The target was a putative calpain-like cysteine peptidase from Trypanosoma cruzi: MGCGASSRPYVDYRNGKPNFKGDEIVRGFDEGNGLLFRIVNNKKRRWAYYNDTTEYEMHVKVTFSEDCNVRALGRTHLQKLESGEYLATIVVHPCETEMFIEGRVNGFQAKMDAVPTDRYKHRRRRRKGGCCS

The starting binder was a 118-residue nanobody: QVQLVESGGGLVQAGGSLRLSCAASGSLSSFLYIGWYRQAPGKERELVAAIIPLFGSTYYADSVKGRFTISRDNAKNTVYLQMNSLKPEDTAVYYCAARDEPSRRLYWGQGTQVTVSS

In silico complex, binder last:
Amino acid sequence: MGCGASSRPYVDYRNGKPNFKGDEIVRGFDEGNGLLFRIVNNKKRRWAYYNDTTEYEMHVKVTFSEDCNVRALGRTHLQKLESGEYLATIVVHPCETEMFIEGRVNGFQAKMDAVPTDRYKHRRRRRKGGCCS
Amino acid sequence: QVQLVESGGGLVQAGGSLRLSCAASGSLSSFLYIGWYRQAPGKERELVAAIIPLFGSTYYADSVKGRFTISRDNAKNTVYLQMNSLKPEDTAVYYCAARDEPSRRLYWGQGTQVTVSS
């Protein structure tokens, strides 16, 4: 967190880059370069997750306090619990960016699990001349 | 390139045990993970257990927790799956699989049949 000095978010991504621009980036894990990244646009009040691995699918569970006002984006599942809290969940596959939630967030607890996968999304990018290494 | 050779499959009665072995052609330290998948007829292949060096940990599918144990012998470049308290629903072809760190490719063995009779 940059107190008194604005700094651009910077992460040395290994396998691509997020398909969402934000002003705050939070690492999901202490290991590696962070592996999974929460990309937050605080002005738009939007969160996305970017999975910067080829070997894990990332299971994200966030429990929001009852005084939050959030809605699910993209493939996020959101349910209100009997406690009044909100549970948002998503699976982020290798090298993908998933939009997560939008809204006012006060308190939350996040859990992330990295699960080995034999699925590696192999997406051809549109480029002249065919495949690039 | 990585070669993986499984052994130890067979026929066993419910409640019994088997130990599968997977010999790798190179050092186990070069893998992002190594472990076991299984595929029963008509079902999708599923991850059963894996060693994940980055986290210093192991992964187990919920259906096998407490019954299966994955381990390794680095000197022999071999990974083991100890399967205890076997059930008929454990019947499947078991595949050794490894995610190679340098190439990032997922390599597969040929598979070994495990059949658990009631």
């Amino acid at each position: 967190m940059g107190c008194g000095a604005s700094s651009r978010p910077y992460v040395d991504y290994r396998n691509g880059k997020p398909n969402f621009k934000g002003d705050e980036i939070v690492r999901g894990f202490d290991e590696g370069n962070g592996l999974l990244f929460r990309i937050v646009n605080n002005k738009k009040r939007r969160w996305a997750y970017y999975n910067d691995t080829t070997e894990y699918e990332m299971h994200v569970k966030v429990t929001f306090s009852e005084d939050c006002n959030v809605r699910a984006l993209g493939r996020t599942h959101l349910q209100k619990l009997e406690s009044g809290e909100y549970l948002a969940t998503i699976v982020v596959h290798p090298c993908e960016t998933e939009m997560f939630i939008e809204g006012r967030v006060n308190g939350f607890q996040a859990k992330m699990d990295a699960v080995p996968t034999d699925r590696y999304k192999h997406r051809r990018r549109r480029r002249k001349g065919g495949c690039c290494s | 390139q990585v070669q993986l050779v499984e052994s130890g499959g067979g026929l066993v009665q419910a409640g019994g045990s088997l130990r599968l072995s997977c010999a790798a052609s190179g050092s186990l330290s070069s893998f992002l993970y190594i472990g076991w998948y299984r595929q029963a007829p008509g079902k999708e292949r599923e991850l059963v257990a894996a060693i994940i060096p980055l986290f210093g940990s192991t992964y187990y599918a919920d259906s096998v927790k407490g019954r299966f144990t994955i381990s390794r012998d680095n000197a022999k470049n071999t990974v083991y799956l100890q399967m205890n308290s076997l059930k008929p629903e454990d019947t499947a072809v078991y595949y050794c699989a490894a995610r190679d760190e340098p190439s990032r490719r997922l390599y597969w063995g040929q598979g070994t049949q495990v059949t658990v009779s009631s």

The site comprised target strand residues Y56, A114, V115 and P116, together with loop residues including N15, F29, E31, L35, E55, T117 and D118. At the outset, the binder's CDR2 covered the largely hydrophobic part of this surface, CDR1 lay against target E55 and P116, and CDR3 and the framework reached target D118. Numbering is sequential along each chain and follows no antibody scheme. All structures and effects on binding were predictions from computer-built interfaces, and none was measured.

## Mutant 1: L106Y

L106Y, in CDR3, lowered predicted affinity. The leucine had rested against target D118, whereas the tyrosine mutant could not be placed reliably on the target. A longer, rigid side chain may have been hard to accommodate there, and the starting design was retained.

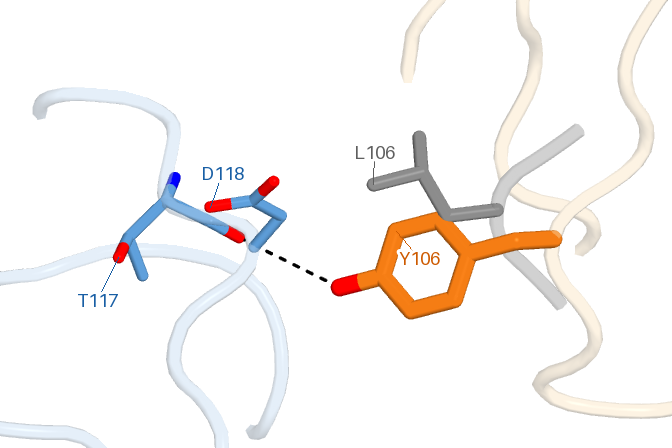
L106Y beside target T117 and D118, with the old side chain in gray, the new one in orange and target residues in blue. The close-ups each come from a single predicted structure, whose polar contacts are dashed; the text goes by what most predictions agree on, which may be fewer bonds.

## Mutant 2: Y33W

The CDR1 edit Y33W gave a better predicted binder. Tyrosine had touched target E55 and P116 and hydrogen-bonded to the T117 backbone. Tryptophan kept both packing partners but bonded to the E55 backbone instead. Its broad indole plausibly suited the proline surface while presenting an NH to the main chain. This became the best design so far.

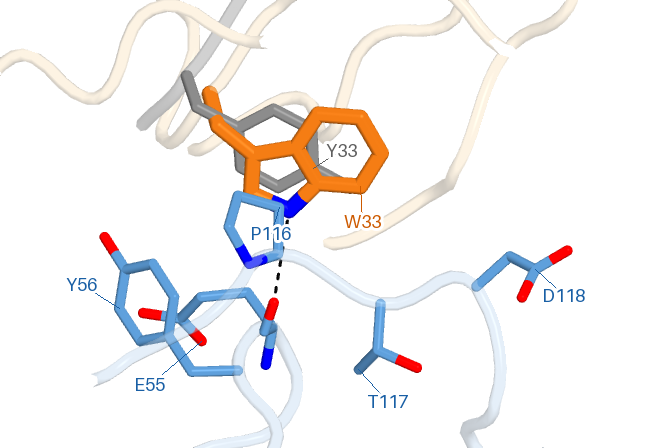
Y33W among target E55, Y56, P116, T117 and D118.

## Mutant 3: F55L

With F55L in CDR2, predicted affinity was essentially unchanged. Phenylalanine had reached target F29, E31, L35, Y56 and A114, while leucine met only F29 and E31. Elsewhere, binder L32 gained a backbone hydrogen bond to target Y56, and binder Y59 gained contact with target P116, perhaps offsetting the loss. The edit was not adopted.

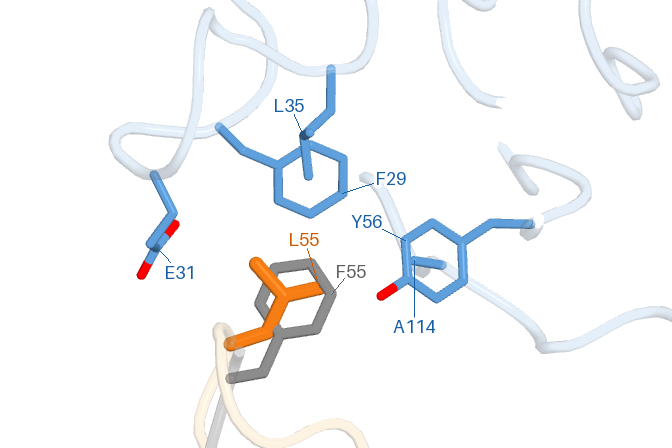
F55L with target F29, E31, L35, Y56 and A114.

## Mutant 4: I52L+F55Y

The CDR2 pair I52L+F55Y was predicted to bind far worse than the Y33W design. Binder I52 had sat against target Y56 and P116, with F55 on the adjoining hydrophobic patch, but the mutant yielded no dependable complex. Either the altered branching at 52 or the added hydroxyl at 55 could have disturbed the fit.

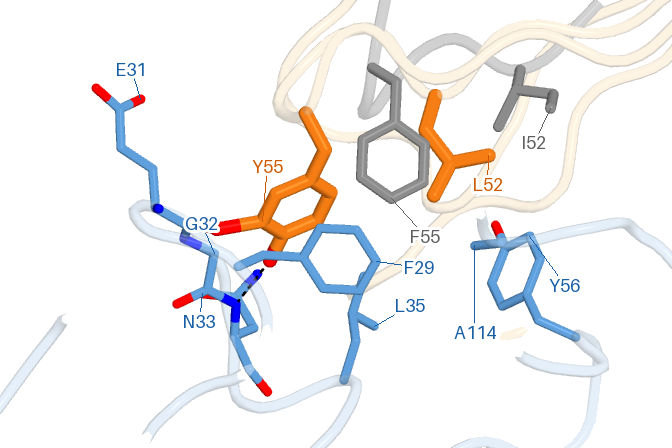
I52L+F55Y near target F29, E31, L35, Y56 and A114.

## Mutant 5: F55L+Y59V

F55L+Y59V, also in CDR2, outperformed the Y33W design in silico. L55 again touched only target F29 and E31, and V59 met target V115 and P116, where tyrosine had met V115 alone. Binder W33 gained contact with target Y56, binder I52 reached target A114, and the L32 backbone bond reappeared, although binder L47 lost target P116.

Because F55L alone had been neutral, the gain pointed to Y59V, at least alongside L55. Compact valine may have let the binder settle more closely against the nonpolar strand. Both edits joined Y33W in the best design so far.

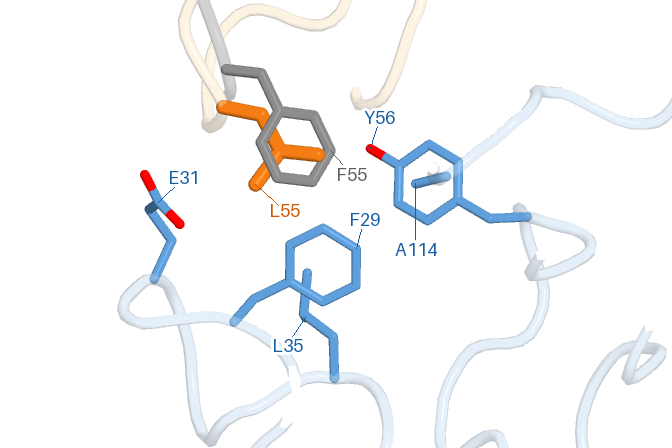
The F55L edit of this pair, with target F29, E31, L35, Y56 and A114.

## Mutant 6: I52V+L55R

Predicted affinity was far lower for I52V+L55R. Binder I52 had contacted target Y56, A114 and P116, and binder L55 had contacted target F29 and E31. No trustworthy arrangement emerged for the mutant. Valine removed a carbon from one packing site and arginine brought charge to another, so either might have been responsible.

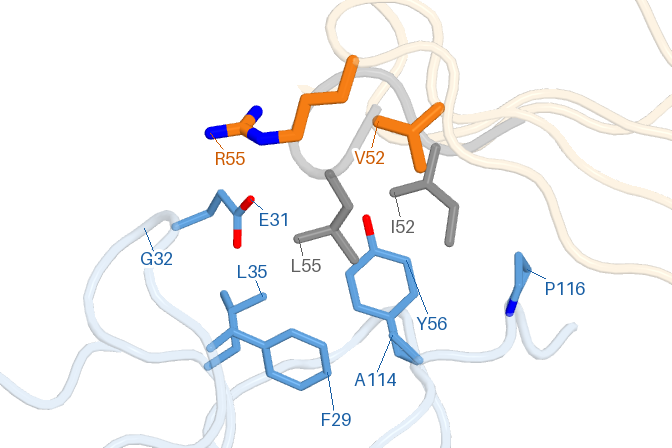
I52V+L55R laid onto the earlier design's pose, near target F29, E31, Y56, A114 and P116.

## Mutant 7: L32I+R99W

L32I+R99W, spanning CDR1 and CDR3, was a poorer predicted binder. I32 touched target E55 and Y56 but lacked leucine's backbone hydrogen bond to Y56. W99 lay against target T54 and E55 without arginine's bond to the T54 backbone, and binder I52 lost target A114. Trading hydrogen bonds and a positive charge near E55 for nonpolar contact may have been unfavorable, though the two edits could not be separated.

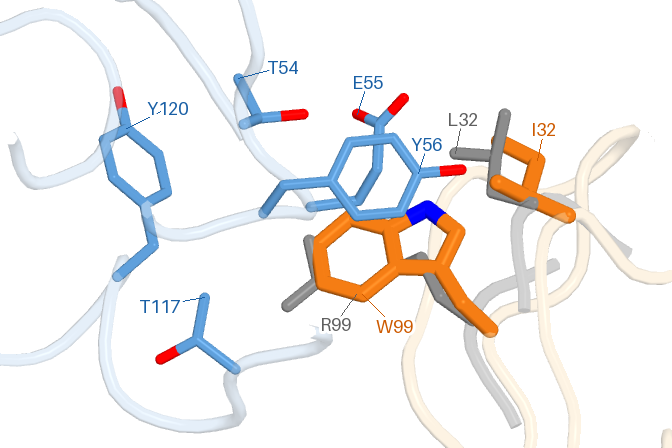
L32I+R99W with target T54, E55, Y56, T117 and Y120.

## Mutant 8: L28F

L28F, in CDR1, was predicted to bind about as well as the best design so far. Neither side chain made a lasting contact with the target, which probably explained the indifference. Binder R99 lost its bond to the target T54 backbone at no evident cost. L28 was kept.

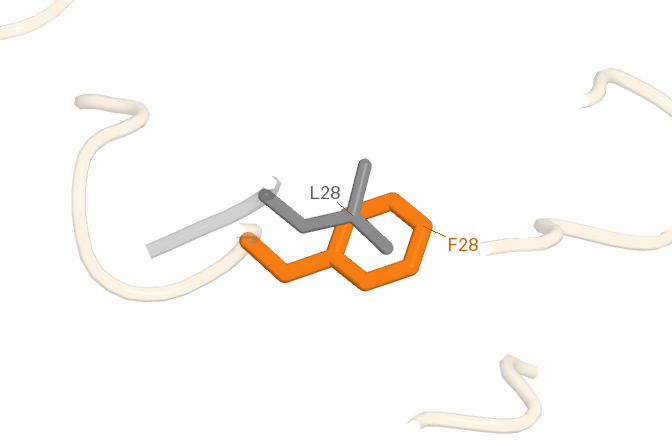
L28F, with no target residue near enough to be drawn.

## Mutant 9: I52F

The CDR2 edit I52F underperformed by a wide margin in silico. Isoleucine had fitted against target Y56, A114 and P116, whereas phenylalanine left the binding geometry uncertain. Since both are hydrophobic, the ring's size or shape was the likelier problem.

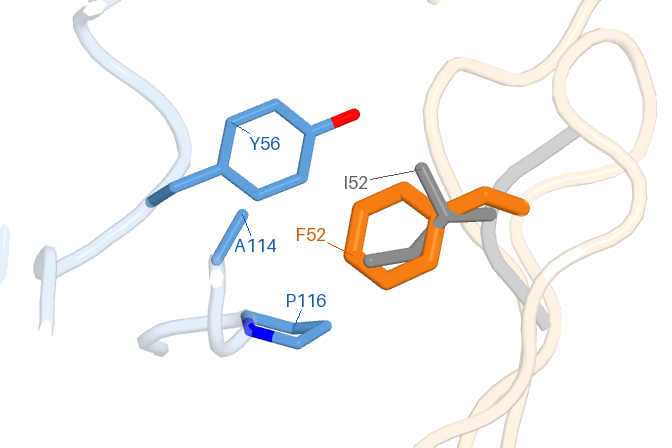
I52F superimposed on the earlier design's pose, beside target Y56, A114 and P116.

## Mutant 10: L54Y

L54Y, further along CDR2, made a much poorer predicted binder. Tyrosine preserved leucine's contacts with target E31 and L35, added G32 and hydrogen-bonded to the G32 backbone. Binder R99 lost its bond to target T54, but that had been harmless with L28F. The contacts therefore did not explain the result.

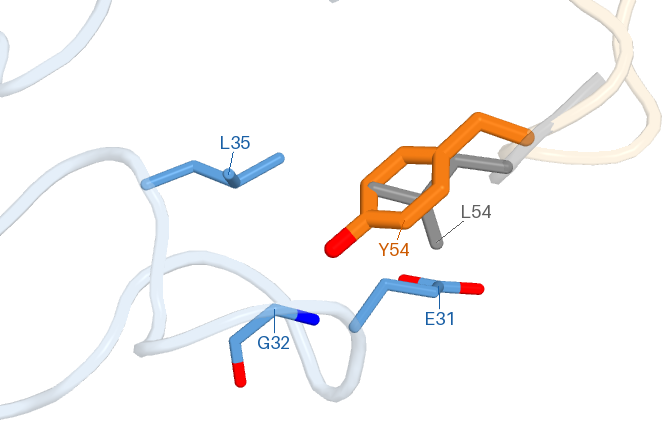
L54Y with target E31, G32 and L35.

## Mutant 11: L32H+L55Y

Combining edits in CDR1 and CDR2, L32H+L55Y sharply lowered predicted affinity. Binder L32 had engaged target E55 and Y56, and binder L55 had engaged target F29 and E31, but the mutant's position could not be established. Both edits replaced leucine with a more polar ring. Tyrosine at 55 had now appeared in two unfavorable pairs, which made it a suspect without isolating it.

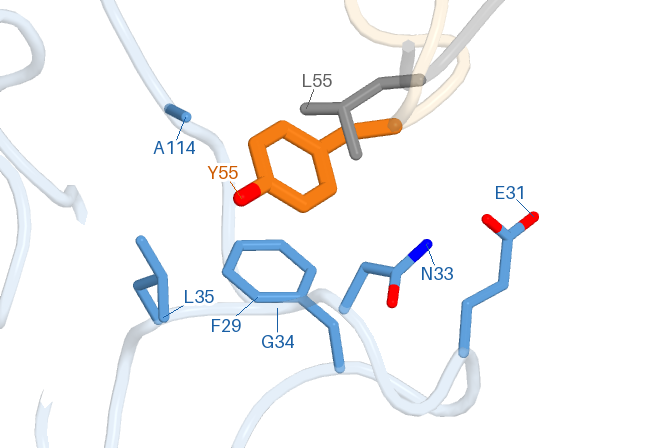
The L55Y edit of this pair, near target F29, E31, L35 and A114.

## Mutant 12: L32F+P102A

L32F+P102A was predicted to bind better. In CDR1, F32 retained the contact with target E55 and the backbone hydrogen bond to Y56. In CDR3, neither proline nor alanine at 102 touched the target consistently, and binder R99 lost its interactions with target T54 and E55. No new contact accounted for the gain, which might have come from the larger aromatic surface, a less constrained CDR3, or both. The pair was carried forward.

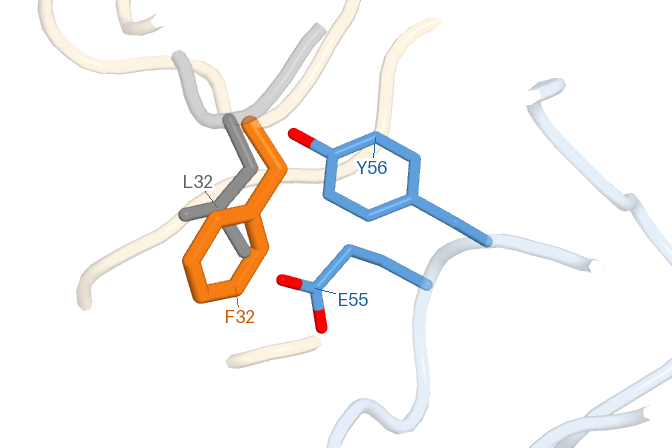
The L32F edit of this pair, beside target E55 and Y56.

## Mutant 13: L55R

On the updated design, L55R alone gave far lower predicted affinity. Leucine had lain against target F29 and E31, and with arginine no reliable complex was obtained. Although E31 might have seemed a natural salt-bridge partner, the position apparently favored nonpolar packing. This edit could also have sufficed to explain I52V+L55R, leaving the effect of valine unknown.

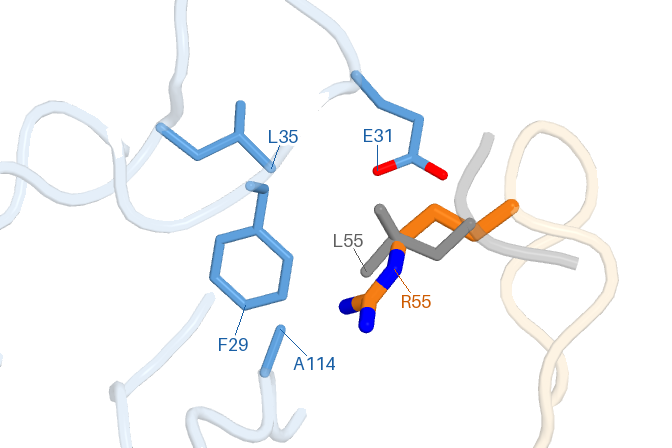
L55R laid onto the earlier design's pose, with target F29, E31, L35 and A114.

## Mutant 14: I52F

I52F, now in the presence of L32F+P102A, was predicted to bind far worse. Isoleucine's packing with target Y56, A114 and P116 again gave way to an ill-defined complex. The same result in two backgrounds strengthened the inference that this space could not take a phenyl ring.

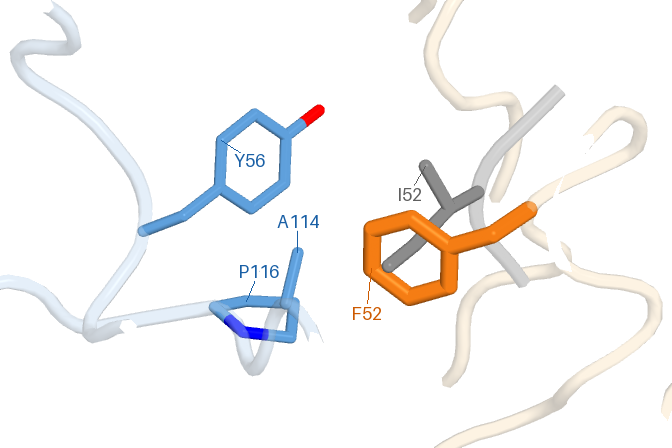
I52F with target Y56, A114 and P116.

## Mutant 15: R104G

The CDR3 edit R104G greatly underperformed the best design so far in silico. Arginine had hydrogen-bonded to target N15, while glycine made no persistent contact. Binder R99 regained contact with target E55, which evidently did not compensate. Both the missing bond and the added flexibility of glycine may have contributed, and R104 was retained.

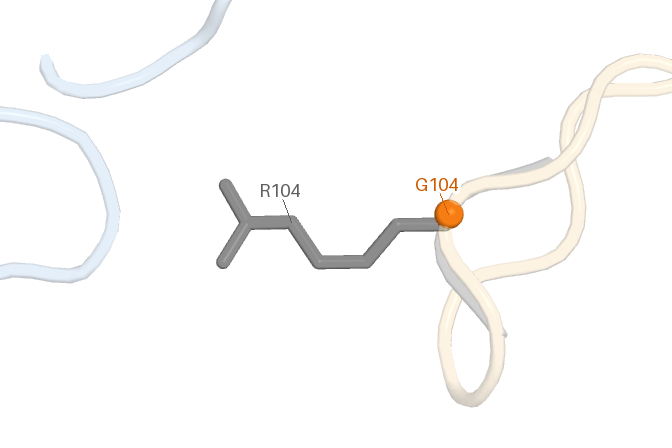
R104G with the old binder laid onto the new pose and no target residue close enough to be drawn.

## The resulting design

The best design overall was mutant 12, carrying L32F+Y33W+F55L+Y59V+P102A: QVQLVESGGGLVQAGGSLRLSCAASGSLSSFFWIGWYRQAPGKERELVAAIIPLLGSTVYADSVKGRFTISRDNAKNTVYLQMNSLKPEDTAVYYCAARDEASRRLYWGQGTQVTVSS

Its predicted affinity was far higher than that of the starting nanobody, and its interface was modelled with confidence.

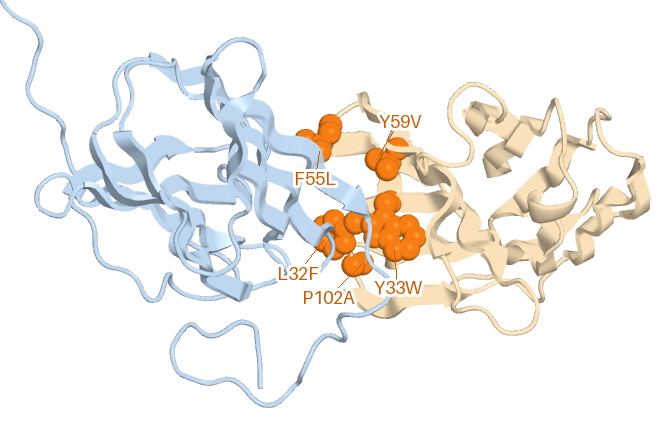
The whole final complex, with the target in pale blue, the binder in pale orange and side chains that differ from the start as orange spheres.

The predictions favored moderately sized aliphatic side chains across the binder's CDR2: I52 against target Y56, A114 and P116, L54 against target E31, L55 against target F29 and E31, and V59 against target V115 and P116. Phenylalanine had served about as well at 55 in an earlier background. In CDR1 they favored tryptophan at 33, covering target E55, Y56 and P116 and bonding to the E55 backbone, and phenylalanine at 32, though only tested together with A102.

Polar contacts surrounded this core. Binder R104 bonded to target N15 and binder R99 to the target T117 backbone. Target D118 formed a salt bridge with binder R45, made a backbone hydrogen bond with binder Y37, and lay against binder L106 and W108.

The predictions disfavored phenylalanine at binder position 52, tyrosine at 54 or 106, arginine at 55 and glycine at 104. Tyrosine at 55 and tryptophan at 99 were implicated only within pairs. Overall, they favored closely fitting nonpolar side chains in CDR2 over added bulk or charge, with the polar contact to target N15 preserved.